Researcher: A histidine on one of the target's strands meets several side chains from a single binder helix. The target is the bacterial molybdopterin synthase sulfur carrier subunit, and the design is a 78-residue minibinder.

Target sequence: MAHVTITAALARYTNGKTEFEYPNVATIRQLIRAFSDEFPDIKPHLEEGVAFAIDGQLFQEALLEPIQPDSEVHILPQIGGG

Starting binder: SEEEALLRRRLSRRAKRVLSRAITELADYFAAYDDGSRRALRRKFEEILAQVRREVKDPLDARVIELNLRPIYRYFAQ

This is the structural model for those sequences.
């Protein structure tokens, strides 16, 4: 189970929940798809304006990055234009 | 380099939980506070690092946690 944590600012789209677990995801793209399927209102906010920390390492372009079955993923605010 | 090698080190499960909580704390602080004060964000980061050093007994794990956190802090502080 990959473990996902979002900032409290995004919790308005998940009914206040900030921690989630998703089985069978091997990349950030797969994780975003699973998360967006469960919480459709968060989808636009995951497609732009976020960065990811995967097991503590920051990625601003993360879609193809692999994750491990027990990875800790943080969805973070993105800074600046880009 | 030595820092690059340390960043590839696998943390214990307990150290991973400490890192995860530290990232969450820093990100929540940043997102919740509309401040133009980099000083406040720096103080929060220093508080988080101090707590990591108290909770994590293995000095290599504590160093790895700091090496992971500092780029995230710098990213928010830019």
């Amino acid at each position: 189970m990959a473990h996902v944590t979002i900032t409290a600012a995004l919790a308005r789209y998940t009914n206040g929940k900030t921690e989630f677990e998703y089985p069978n995801v091997a990349t950030i793209r797969q994780l975003i798809r699973a998360f967006s399927d469960e919480f459709p209102d968060i989808k636009p906010h995951l497609e732009e304006g976020v960065a990811f920390a995967i097991d503590g390492q920051l990625f601003q372009e993360a879609l193809l990055e692999p994750i491990q079955p027990d990875s800790e993923v943080h969805i973070l605010p993105q800074i600046g234009g880009g | 380099s030595e820092e690059e090698a340390l960043l590839r080190r696998r943390l214990s499960r307990r150290a991973k939980r400490v890192l995860s909580r530290a990232i969450t704390e820093l990100a929540d602080y940043f997102a919740a506070y509309d401040d133009g004060s980099r000083r406040a964000l720096r103080r929060k980061f220093e508080e988080i690092l101090a707590q990591v050093r108290r909770e994590v007994k293995d000095p290599l794990d504590a160093r790895v946690i700091e090496l992971n956190l500092r780029p995230i802090y710098r990213y928010f502080a830019q």

Modeller: All structures and binding effects here are model predictions, not experimental findings.

Researcher: Binder N68, on helix 4, rests against target G56. After N68V, how well does the mutant bind?

Modeller: Probably less well, by prediction, so the parent sequence stays. Valine still meets G56, but binder T24 loses its hydrogen bond to the target histidine, H74. A branched, nonpolar side chain may suit this target loop poorly.

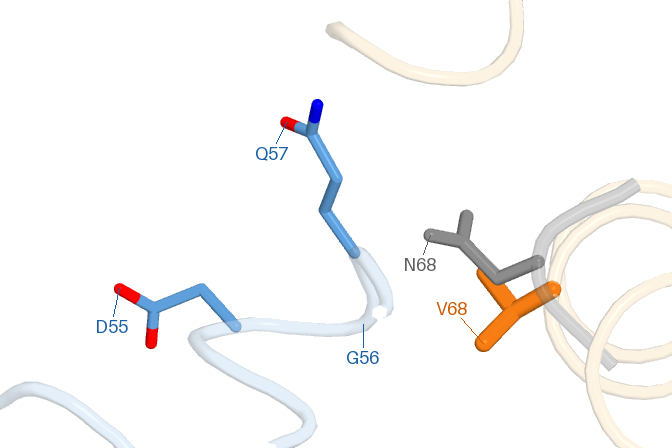
N68V beside target D55, G56 and Q57, with the old side chain gray, the new one orange and target residues blue. These views use one predicted model apiece and draw its polar contacts as dashes; the description keeps to bonds found in a majority of the models.

Researcher: Binder K57 sits in a loop with no lasting target contact. What does K57R do to binding?

Modeller: Nothing notable is predicted, and lysine stays. Arginine also makes no stable contact and preserves the charge, which probably explains the tie.

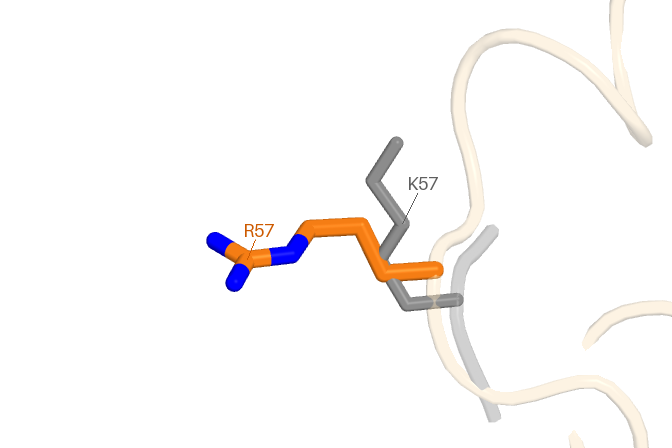
K57R, with no target residue near enough to draw.

Researcher: Binder L19, on helix 2, grazes target G56. How would you characterise L19F?

Modeller: Unfavourable: predicted binding suffers, so leucine stays. The ring settles against G56, but binder N68 loses its contact there, and binder T24 loses its hydrogen bond to target H74. The rigid bulk may displace its neighbours.

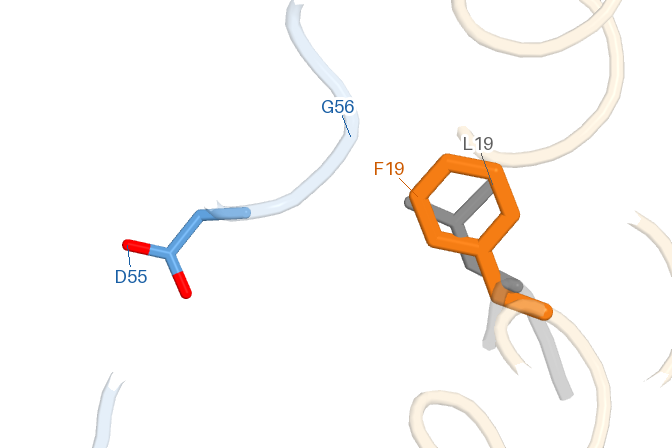
L19F beside target D55 and G56.

Researcher: Binder I72, on helix 4, lightly brushes target A53, G56, L58 and L76. Is I72N worse at binding than the parent sequence?

Modeller: Yes, it is predicted to be far worse and is dropped. No reliable bound arrangement emerges. An amide probably pays to shed water in this largely nonpolar patch.

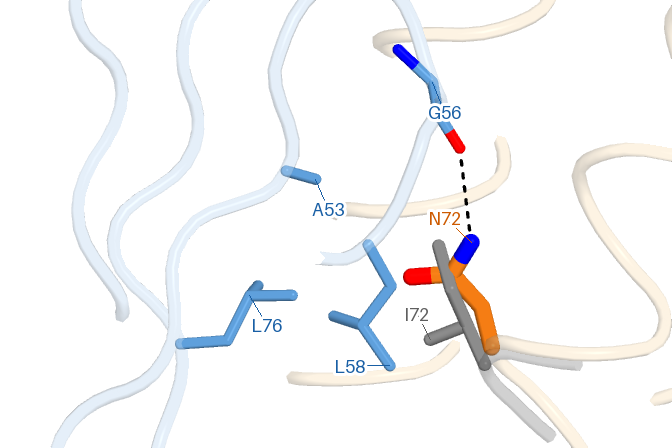
I72N among target A53, G56, L58 and L76.

Researcher: Binder Y75, on helix 4, contacts target L58, Q60, Q78 and I79, and hydrogen-bonds to the I79 backbone. After Y75I, how well does the mutant bind?

Modeller: Far less well, in the predictions, so the parent sequence stands. The binder cannot be placed with confidence. Isoleucine branches next to the backbone and may fit this helical position badly.

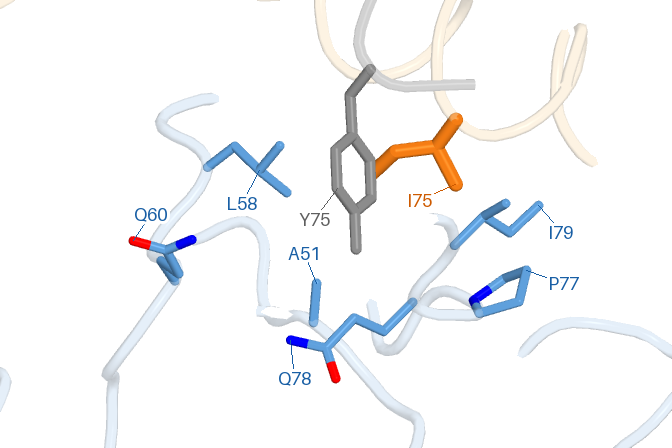
Y75I with target A51, L58, Q60, P77, Q78 and I79.

Researcher: Back to binder N68, against target G56. What does N68H do?

Modeller: It strengthens predicted binding and joins the parent sequence. Histidine meets the same glycine, so the contacts alone don't explain the gain. Its flat, polar ring may cover the exposed backbone better than asparagine or valine.

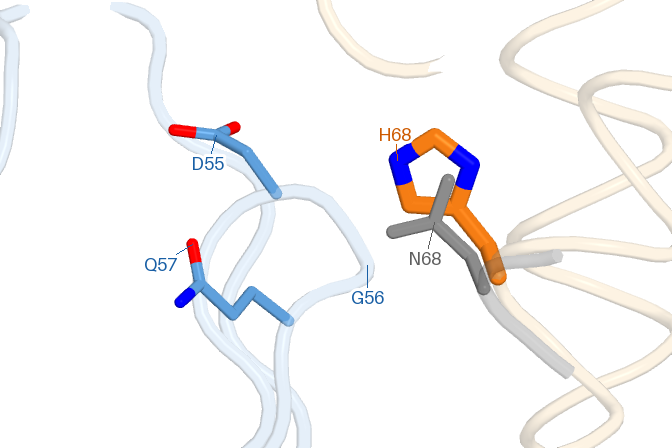
N68H beside target D55, G56 and Q57.

Researcher: Binder L19 still only skims target G56. Characterise the effect of L19P.

Modeller: Very unfavourable: modelled binding suffers greatly, and the replacement is discarded. There is no dependable complex to inspect. Proline lacks a backbone amide hydrogen and probably disrupts helix 2.

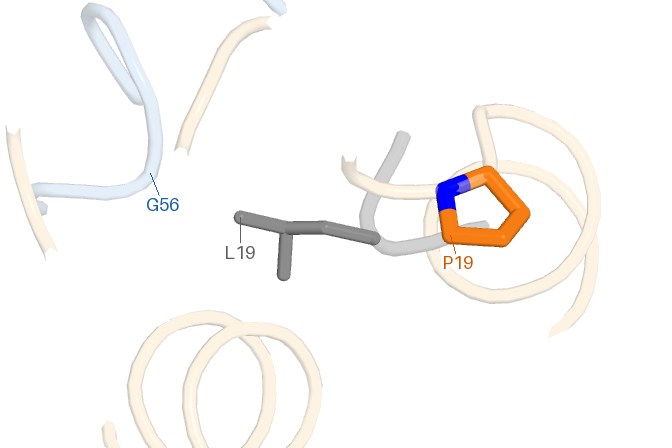
L19P laid onto the earlier design's pose, near target G56.

Researcher: Binder Y75 lies against target L58, Q60, Q78 and I79, with its hydrogen bond to the I79 backbone. Is Y75L worse than the parent sequence?

Modeller: No, it is predicted to bind better and is carried forward. Leucine keeps only target L58 and Q60, and binder Q78 leaves target I79. However, binder I72 now sits firmly against target L58 and L76, and binder A31 reaches target T7. Leucine favours helices and branches further out than isoleucine, so it may let the helix seat more closely.

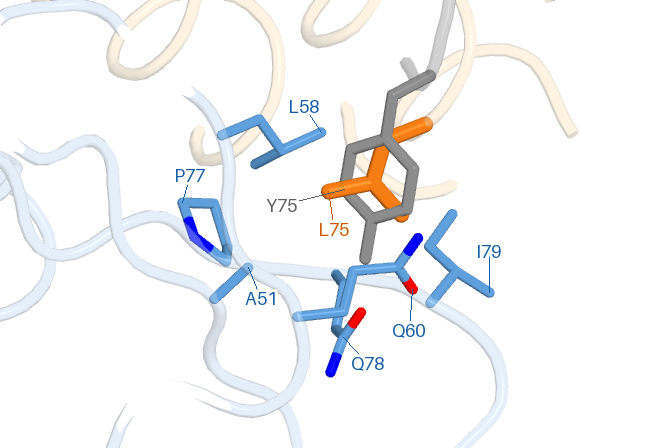
Y75L with target A51, L58, Q60, P77, Q78 and I79.

Researcher: In this parent sequence, binder H68 covers target G56. After the reversal H68N, how well does it bind?

Modeller: Less well, according to the model, so histidine stays. Asparagine still touches G56, but the ring's apparent advantage persists alongside binder L75.

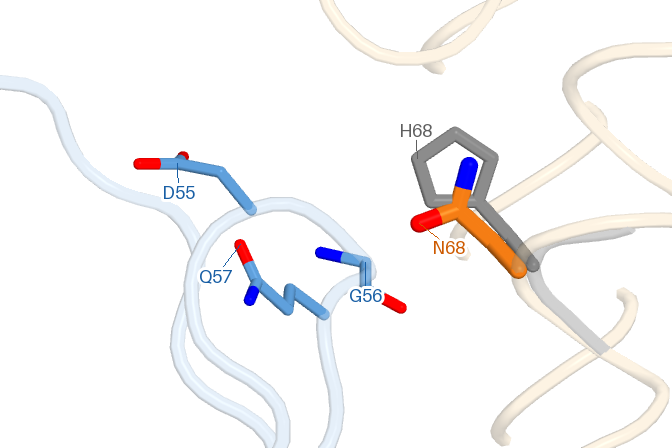
H68N beside target D55, G56 and Q57.

Researcher: Binder L49, on helix 3, has no persistent target contact. What does L49I do?

Modeller: Predicted binding holds steady, and leucine is retained. Isoleucine doesn't engage the target either, and is probably similar enough to preserve the fold.

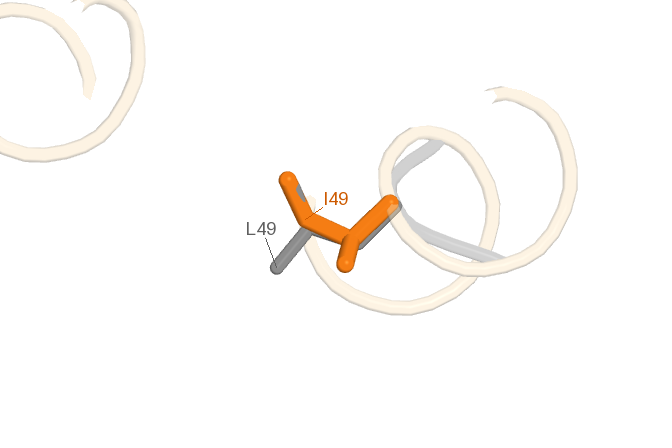
L49I, with no target residue close enough to show.

Researcher: Binder D28, on helix 2, hydrogen-bonds to the backbone of target A8. How would you characterise D28S?

Modeller: Strongly unfavourable for computed binding, so aspartate stays. The mutant has no trustworthy placement. Serine may be too short to reach that backbone.

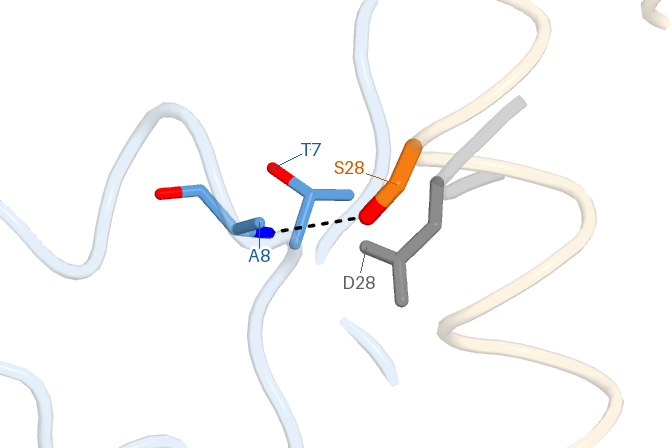
D28S near target T7 and A8.

Researcher: Binder P71, on helix 4, just brushes target L58. Is P71V worse than the parent sequence?

Modeller: Yes, far worse by prediction, and proline stays. Valine presses against L58, binder L7 gains a backbone hydrogen bond to target Q57, and binder K16 contacts target D55 and forms a salt bridge with it. Binder A31 loses target T7. These contacts don't explain so large a drop; perhaps proline sets a helix shape that positions the binder.

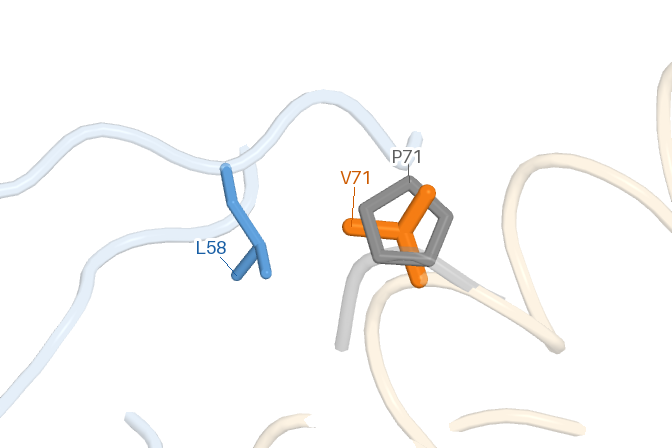
P71V beside target L58.

Researcher: Binder I72 now nestles against target L58 and L76. After I72L, how well does the mutant bind?

Modeller: It is expected to bind far less well and is set aside. No convincing complex appears. Since leucine and asparagine both fare badly, the position seems to need isoleucine's shape as well as its nonpolar character.

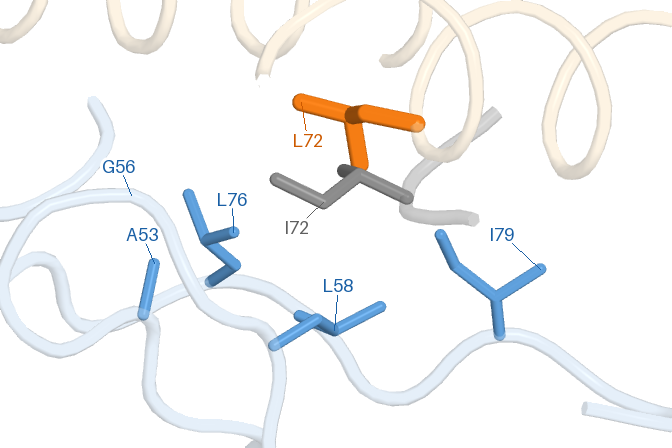
I72L among target A53, G56, L58, L76 and I79.

Researcher: Binder I23, on helix 2, leans on target H74. What does I23Q do to binding?

Modeller: It sharply weakens predicted binding, so isoleucine remains. The bound arrangement becomes uncertain. Flexible, polar glutamine probably makes a poor substitute for a compact nonpolar surface against the ring.

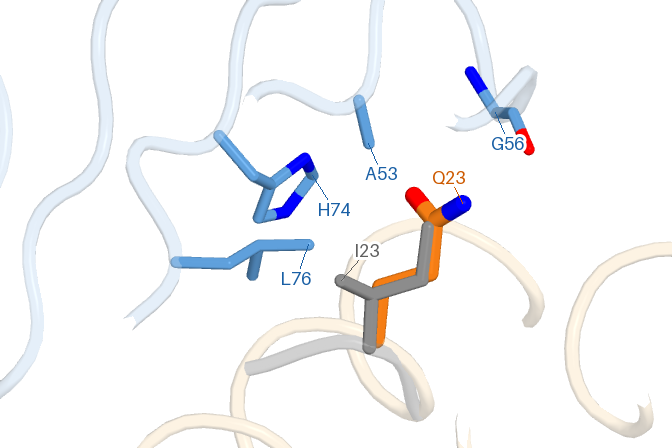
I23Q laid onto the earlier design's pose, with target A53, G56, H74 and L76.

Researcher: Return to binder D28 and its hydrogen bond to the target A8 backbone. Characterise D28N.

Modeller: Neutral: predicted binding is about the same, and the parent sequence keeps aspartate. Asparagine preserves the bond. Taken with serine, this suggests that reach and geometry matter more than charge.

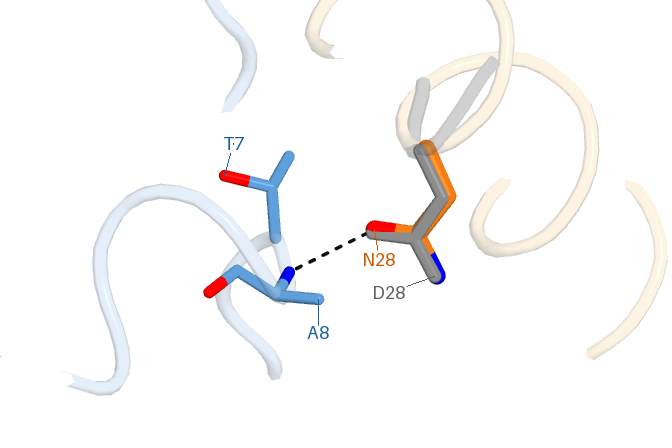
D28N near target T7 and A8.

Researcher: Binder L19 makes only glancing contact with target G56. Is L19R worse than the parent sequence?

Modeller: No, predicted binding is better, and the replacement is kept. Arginine lies along target D55 and G56, hydrogen-bonds to the D55 backbone and forms a salt bridge with target E72, although binder A31 loses target T7. Its long, flexible, positive side chain probably suits this acidic edge in a way leucine and phenylalanine cannot.

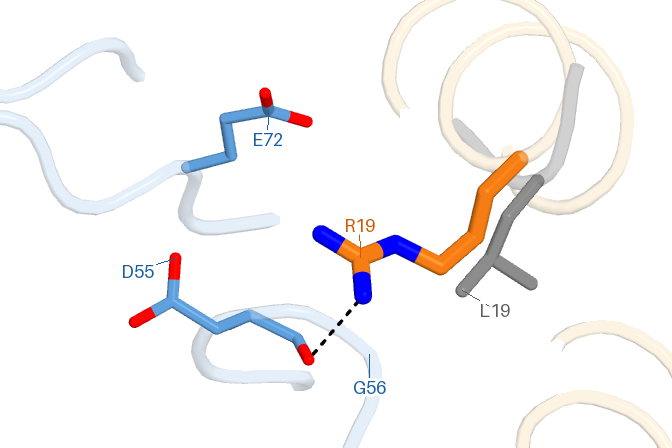
L19R with target D55, G56 and E72.

Researcher: Which design ranks best overall?

Modeller: The one carrying L19R, N68H and Y75L. Its predicted binding is far better than the start's, and its interface is modelled with confidence.

Its sequence is: SEEEALLRRRLSRRAKRVRSRAITELADYFAAYDDGSRRALRRKFEEILAQVRREVKDPLDARVIELHLRPIYRLFAQ

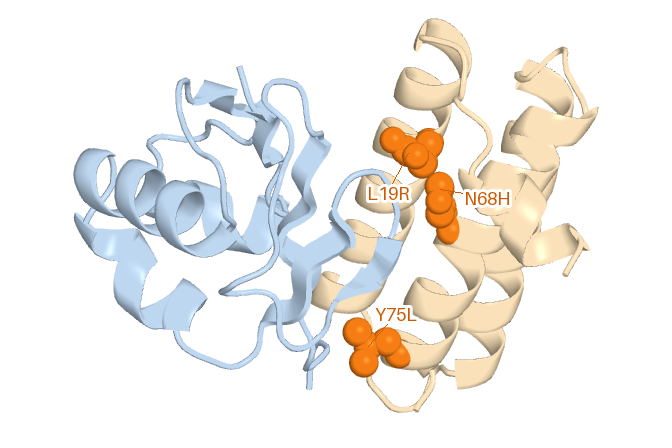
The whole final complex, with the target pale blue, the binder pale orange and side chains that differ from the start as orange spheres.

Researcher: What does this target want from a binder?

Modeller: The predictions favour a closely fitted nonpolar centre: binder I23 against target H74, binder I72 against target L58 and L76, and binder L75 against target L58 and Q60. Around it, they favour arginine at binder position 19 for target D55 and E72, histidine at 68 over target G56, and aspartate or asparagine at 28 for the target A8 backbone.

Binder S20 and T24 also hydrogen-bond to target H74, while binder F30 and F76 cover the target stretch from L76 to G80, though no mutant tests these positions.

On the binder, the predictions argue against polar amides at 23 and 72, leucine at 72, valine at 68, isoleucine at 75, serine at 28, phenylalanine or proline at 19, and exchanging P71 for valine. Shape appears to count as much as chemical class, and extra contacts alone do not ensure better predicted binding.